# A minibinder for a Streptomyces tetracyclin repressor-like C-terminal domain-containing protein

The starting design was a 91-residue minibinder that laid its β-sheet against the target, a tetracyclin repressor-like C-terminal domain-containing protein from Streptomyces. All structures and binding effects described here are computational predictions, not measurements.

Target sequence: MTGAVGFWFSAERAYPLAHAGPDPRFSEALINSVAAVLVGYGYPPFESLEDWEGLESALAGYLCQRKETT

Starting design: SYLAELDASRLKERASALPFVQSVSVLPSKDGLKYIVQIVHKSKAVVNVLIDVRTREAKILANGEAITRPTGSEEEAERVVDEAVRVLRQQ

Co-folded model of the target and the binder:
Amino acid sequence: MTGAVGFWFSAERAYPLAHAGPDPRFSEALINSVAAVLVGYGYPPFESLEDWEGLESALAGYLCQRKETT
Amino acid sequence: SYLAELDASRLKERASALPFVQSVSVLPSKDGLKYIVQIVHKSKAVVNVLIDVRTREAKILANGEAITRPTGSEEEAERVVDEAVRVLRQQ
Repeated sequence: MTGAVGFWFSAERAYPLAHAGPDPRFSEALINSVAAVLVGYGYPPFESLEDWEGLESALAGYLCQRKETT
Repeated sequence: SYLAELDASRLKERASALPFVQSVSVLPSKDGLKYIVQIVHKSKAVVNVLIDVRTREAKILANGEAITRPTGSEEEAERVVDEAVRVLRQQ
């Protein structure tokens, strides 16, 4: 168990993904599917295009750790 | 343009008339060249239709898929509504 715990603390995360390139799995259909899950849990559906864009950015950030330098 | 905005209103009217539909929203971009028609089932299933005024195409989004259809005429817009509704009803 000790080795598994040490392994757990070191770097065993699935996200963010190691690759930063284009990802065909990251699609409009994916964004729609996530939004539908949220609505199913009682969150409001999108009220503006900004809500769509915000979800898209949040998902991209979680999946790929894309960091904008400013 | 005005025609694309009219098409969105027709999509909303057609979808809103159905008894299993909880809500329909039309969500335009700031430049009016893209918009989303969001259709929510009373069961909370969701279908979004993404409309691009420039290309005169729509994408029906459901079940992890995107289906592209033309929307350049009134008949085409009505067919997109009917298809989106059929997809939503199956949810």

Binder residues L27, Q38 and V40, on the first two strands, covered the target loop from P45 to S48, while the binder's I36 met target L49 and W52. On the third and fourth strands, binder K44, V46, N48, L50, K59 and L61 faced a helical stretch of the target running from E28 to V39. Each mutant was compared with the working design, the best one found up to that point.

## The sheet face and the target loop

L27->R made predicted binding weaker. On the binder's first strand, leucine had packed against target F46, E47 and S48. Arginine might seem a good partner for the glutamate, but the mutant could not be placed reliably on the target. A long, charged side chain was probably a poor substitute for leucine's nonpolar surface.

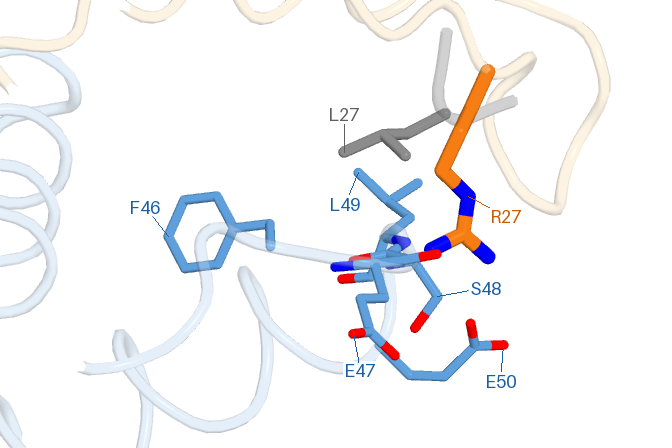
L27->R laid onto the earlier design's pose near target F46, E47 and S48, with the old side chain gray, the new one orange and target residues blue. Throughout, dashed lines are the polar contacts of just the one model drawn; some don't hold up in repeat predictions, and the text doesn't count them.

Judged against the working design, the L27->F/K44->Y/V46->Y/N48->L mutant had a looser modelled hold. It placed aromatic rings at the first-strand leucine and at the third-strand positions facing target A36 and V39, and removed a side chain that hydrogen-bonded to target N32. No dependable pose emerged, and no single mutation could be blamed.

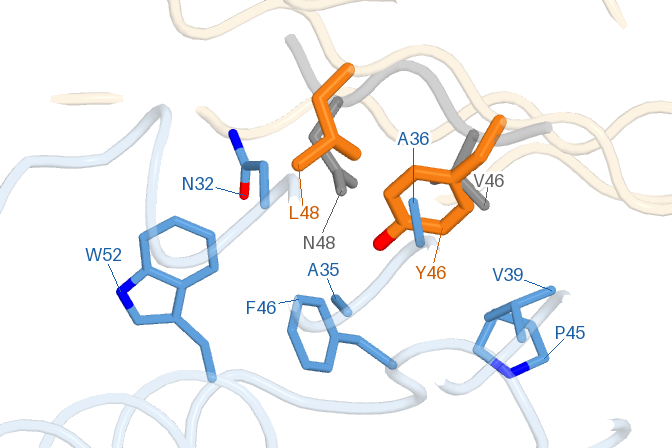
V46->Y and N48->L, shown with target N32, A36, V39 and their neighbors.

With L27->M/Q38->L/L50->F/L61->R, recognition of the target was expected to deteriorate. Binder Q38 had hydrogen-bonded to the backbone of target F46, and binder L50 and L61 had both rested against target E28 and W52. Removing a polar anchor while adding bulk and charge near the tryptophan may have been too disruptive, but the pose was too uncertain to tell.

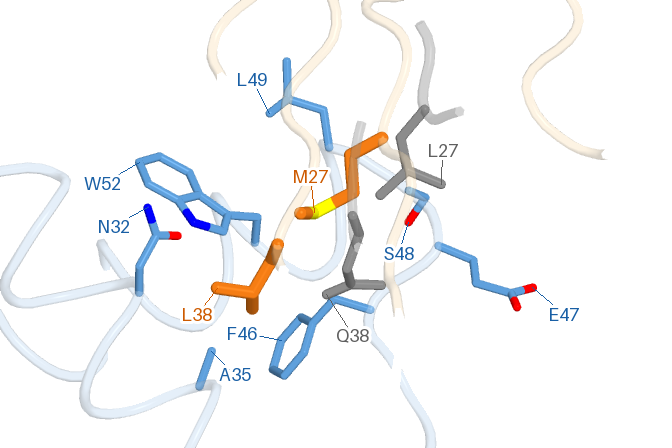
L27->M and Q38->L, shown with target F46, E47, S48 and nearby residues.

Next came V40->S, which was predicted to hurt binding. This second-strand valine had lain against target P45, and without it the model found no convincing arrangement. Serine is smaller, polar and less inclined to form a strand, so it plausibly offered the proline ring less support.

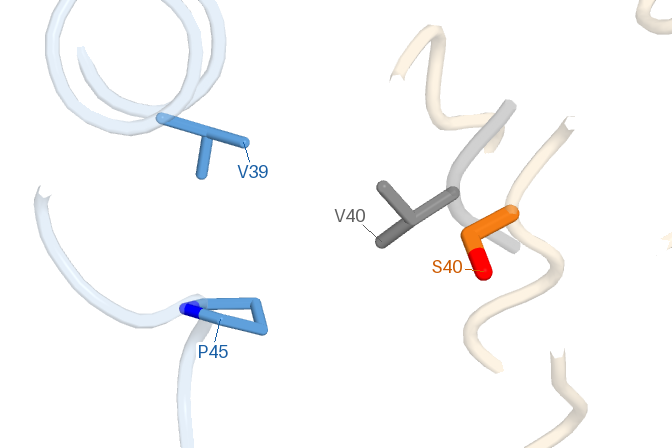
V40->S beside target V39 and P45.

N48->L made computed binding weaker. The binder's asparagine had hydrogen-bonded to target N32 through both backbone and side chain. Leucine is similar in size but cannot supply the side-chain bond, a likely reason the mutant had no well-defined position on the target. The starting design remained the working design.

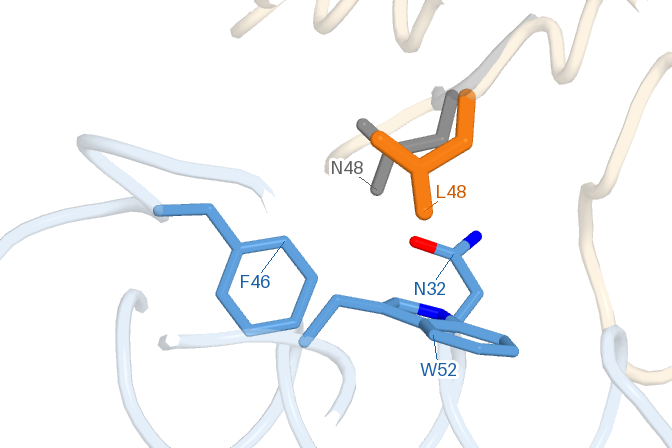
N48->L with target N32, F46 and W52.

## The binder's first helix and the contacts around N32

Relative to the working design, D7->L had a far firmer predicted hold, and it was carried forward. Position 7 lay in the binder's first helix and had no consistent target contact as either residue. Elsewhere, a backbone hydrogen bond to target N32 shifted from binder N48 to V46, and the one between binder G64 and target S33 disappeared.

These contacts did not explain so large a gain. Leucine favors helices more than aspartate does and may have steadied the binder's own fold.

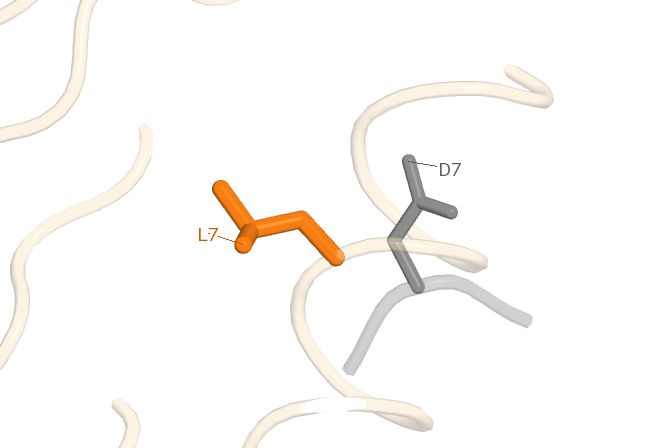
D7->L, with no target residue close enough to be drawn.

Under S29->Q/I36->W/K44->R/V46->L, predicted recognition deteriorated. Binder loop position 29 still only grazed target L49. The new tryptophan kept target W52 but traded L49 for F46 and S48, the arginine hydrogen-bonded to the backbone of target V39, and the leucine settled against target A35 and A36.

Meanwhile, binder L27 lost target S48, binder L50 lost target E28, and a salt bridge between binder K30 and target E50 broke. The new contacts evidently did not compensate, though the mutations could not be judged separately.

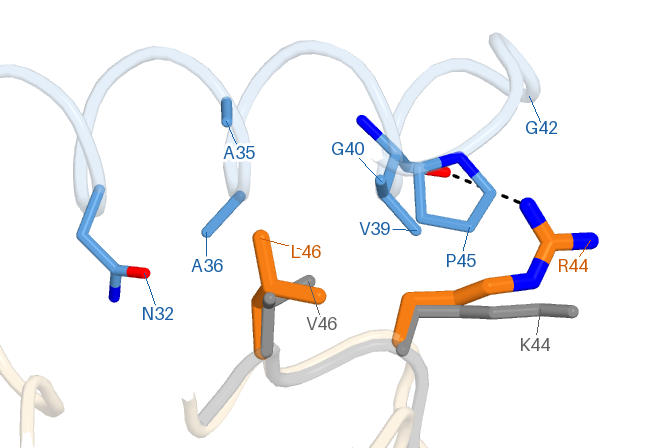
V46->L and K44->R, shown with target A35, A36, V39, G40 and their neighbors.

The following mutant, L61->V, was predicted to hurt binding badly. On the binder's fourth strand, leucine had touched target E28, N32 and W52. Valine picked up target A29 but lost W52 and the backbone hydrogen bond to N32, and the binder's K30 salt bridge went as well. The shorter side chain apparently could not span the distance to the tryptophan.

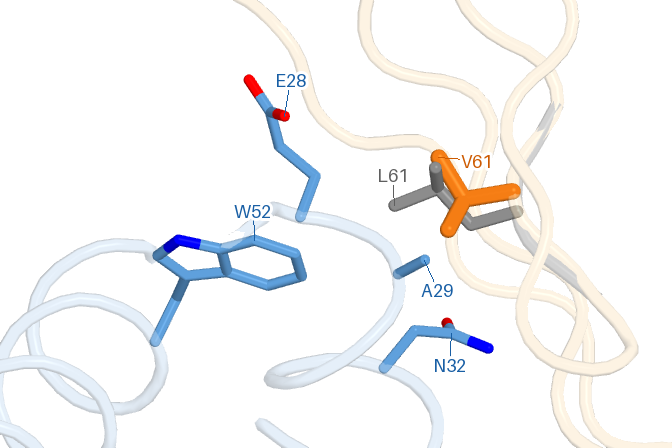
L61->V among target E28, A29, N32 and W52.

## The acidic edges and the patch around W52

L27->V made predicted binding far weaker. The binder's leucine had covered target F46, E47 and S48, whereas the valine mutant had no trustworthy pose. Since valine is also nonpolar, the result suggested that this position needed leucine's reach and shape as well as its hydrophobicity.

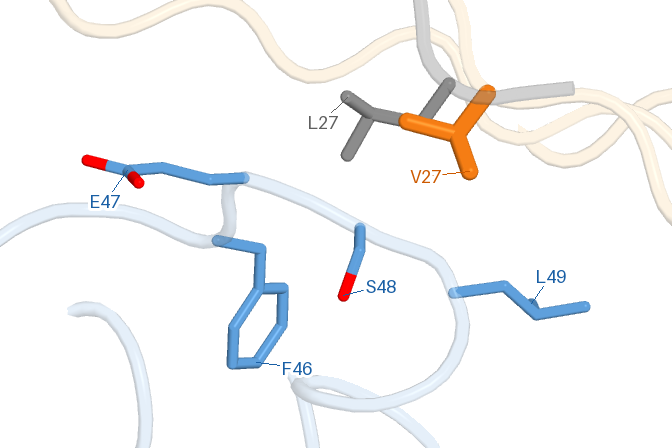
L27->V beside target F46, E47, S48 and L49.

Compared with the working design, A66->E had a looser computed hold. The alanine, on the binder's fifth strand, had only brushed target A29. Glutamate brought a negative charge close to target E28, and repulsion was the likely cost. Binder G64 regained its hydrogen bond to target S33, but that did not rescue the mutant.

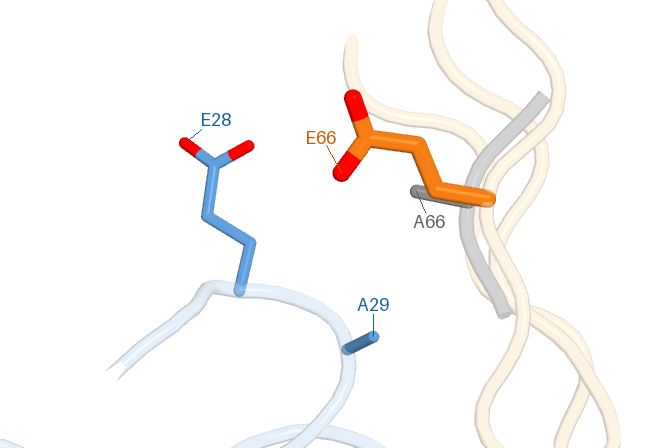
A66->E near target E28 and A29.

With L27->F/K30->E/I36->F/L50->I, recognition was expected to decline. Binder positions 27, 36 and 50 kept their partners, and F27 also reached target L49. However, reversing the charge at binder position 30 removed the salt bridge to target E50, while binder Q38 came away from target P45 and binder L61 from target W52. Either the charge reversal or displacement by the larger rings could have contributed.

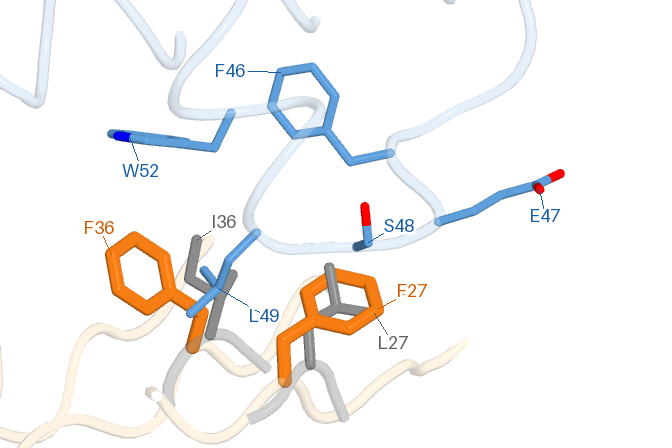
L27->F and I36->F against target F46, E47, S48, L49 and W52.

Then came P28->E, which left predicted binding essentially unchanged and was not kept. At the binder's position 28, on the first strand, proline and glutamate alike merely skimmed target L49, consistent with a tolerant, peripheral site. Binder K44 lost its packing against target V39 at no evident cost.

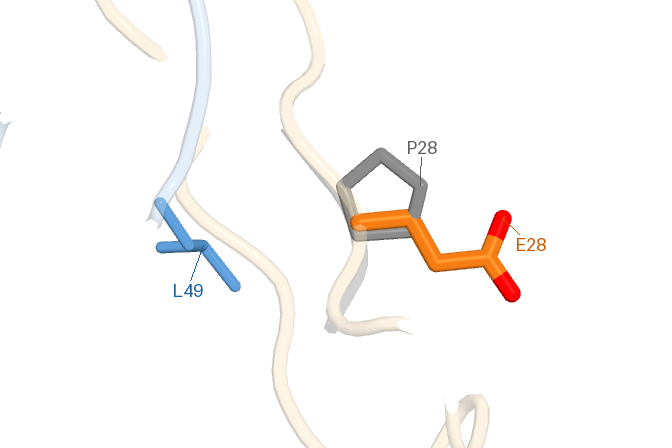
The binder's P28->E beside target L49.

N48->Q made modelled binding weaker. Glutamine preserved the hydrogen bond to target N32 and added packing against N32 and W52, and the binder's G64 bond to target S33 returned. The contacts therefore did not account for the loss. Together with the earlier leucine, the result suggested that asparagine's short length and its polarity both mattered.

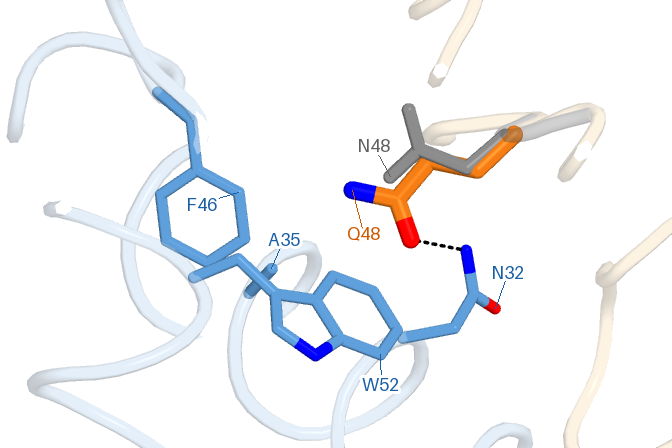
N48->Q with target N32, A35, F46 and W52.

Set against the working design, L50->Q had a far looser predicted hold. The third-strand leucine had packed on target E28 and W52, and glutamine retained only W52. Binder N48 also lost its hydrogen bond to target N32, binder L61 left W52, and the binder's K30 salt bridge broke. A polar amide in this nonpolar cluster seemed to unsettle its neighbors.

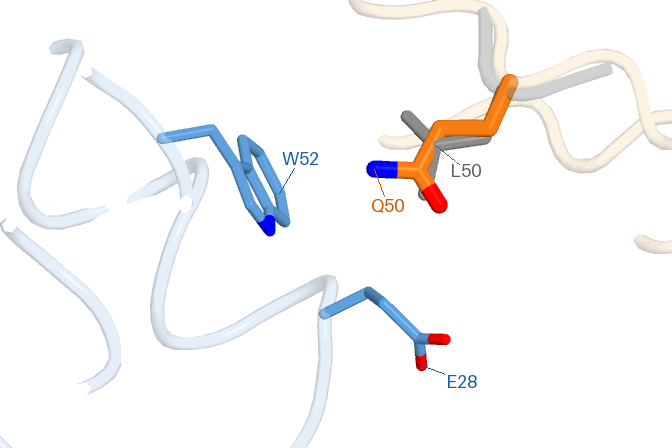
L50->Q next to target E28 and W52.

## The target helix and the binder's second strand

With V46->L alone, recognition was predicted to improve, and the mutation joined D7->L in the working design. The third-strand residue kept its backbone hydrogen bond to target N32, while its packing moved from target A36 and V39 to A35 and A36. Alanines leave room on a helix surface, which the longer leucine probably filled better. The same mutation had appeared in an unsuccessful combination, showing how a group can hide a useful member.

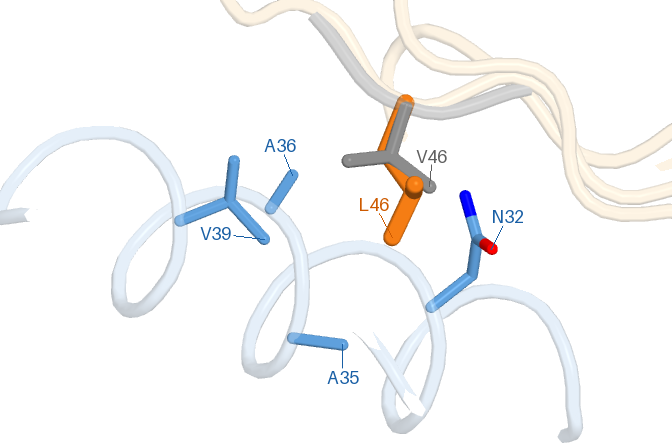
V46->L against target N32, A35, A36 and V39.

The next mutant was P19->G/P28->E/H41->L/A66->R. It was predicted to help binding, and all four mutations were carried forward. Binder positions 19 and 41 made no lasting target contact before or after, and position 28 still just grazed target L49. The new R66 packed against target E28 and formed a salt bridge with it. Because glutamate at position 66 had been unfavorable, charge complementarity was an attractive explanation, but the arginine was never tested alone.

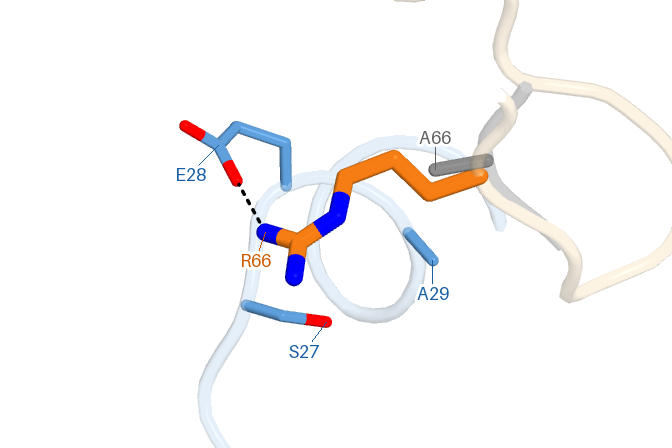
A66->R with target S27, E28 and A29.

Q38->L made predicted binding far weaker. On the binder's second strand, glutamine had both packed against target P45 and F46 and hydrogen-bonded to the F46 backbone. The leucine mutant could not be positioned with any certainty. Leucine may have covered a polar backbone group without giving it a partner, which would be costly even beside nonpolar rings.

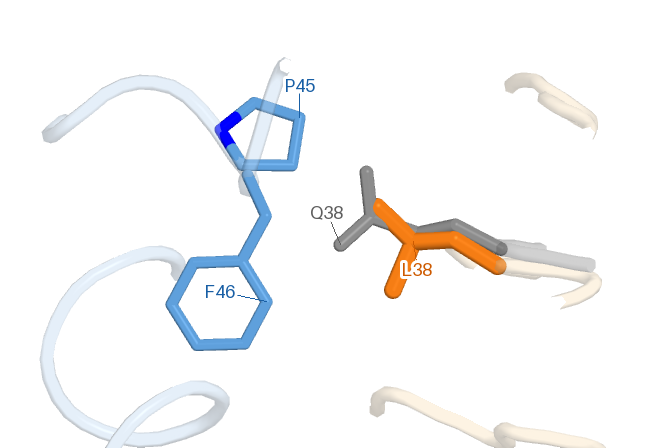
Q38->L beside target P45 and F46.

Beside the working design, I36->L had a modelled hold that was neither firmer nor looser, so isoleucine stayed. Both side chains packed against target L49 and W52, as might be expected of nonpolar residues of equal size. Binder L50 lost its contacts with target E28 and W52 without a clear penalty, a reminder that individual contacts do not map neatly onto outcomes.

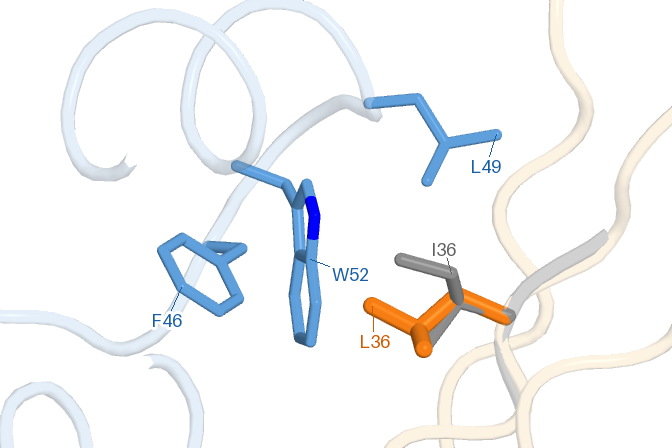
I36->L with target F46, L49 and W52.

## The interface as a whole

The best design carried D7->L/P19->G/P28->E/H41->L/V46->L/A66->R. It was predicted to bind far better than the starting design, with a confidently modelled interface.

Final design: SYLAELLASRLKERASALGFVQSVSVLESKDGLKYIVQIVLKSKALVNVLIDVRTREAKILANGERITRPTGSEEEAERVVDEAVRVLRQQ

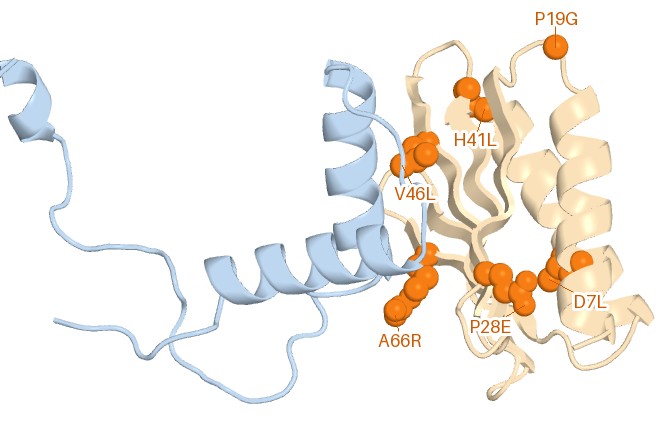
The final complex, with the target pale blue, the binder pale orange and side chains that differ from the start as orange spheres.

For this target, the predictions favored medium-sized aliphatic side chains on the binder's sheet: leucine at 27 over the target's F46–S48 loop, valine at 40 against target P45, leucine at 46 on target A35 and A36, and isoleucine or leucine at 36 with leucines at 50 and 61 around target W52. Among these, they favored polar anchors, with binder Q38 bonding to the target's F46 backbone and binder N48 to target N32. Target E28 appeared to suit positive partners, here binder K59 and R66. Away from the interface, leucine at binder position 7 was strongly favored.

The predictions argued against shortening the binder's L27 or L61, making positions 27, 40 or 50 polar, replacing either polar anchor with leucine, lengthening N48, or placing a negative charge near target E28. Every combination that added aromatic bulk to the sheet also fared worse, although those rings were never tested singly.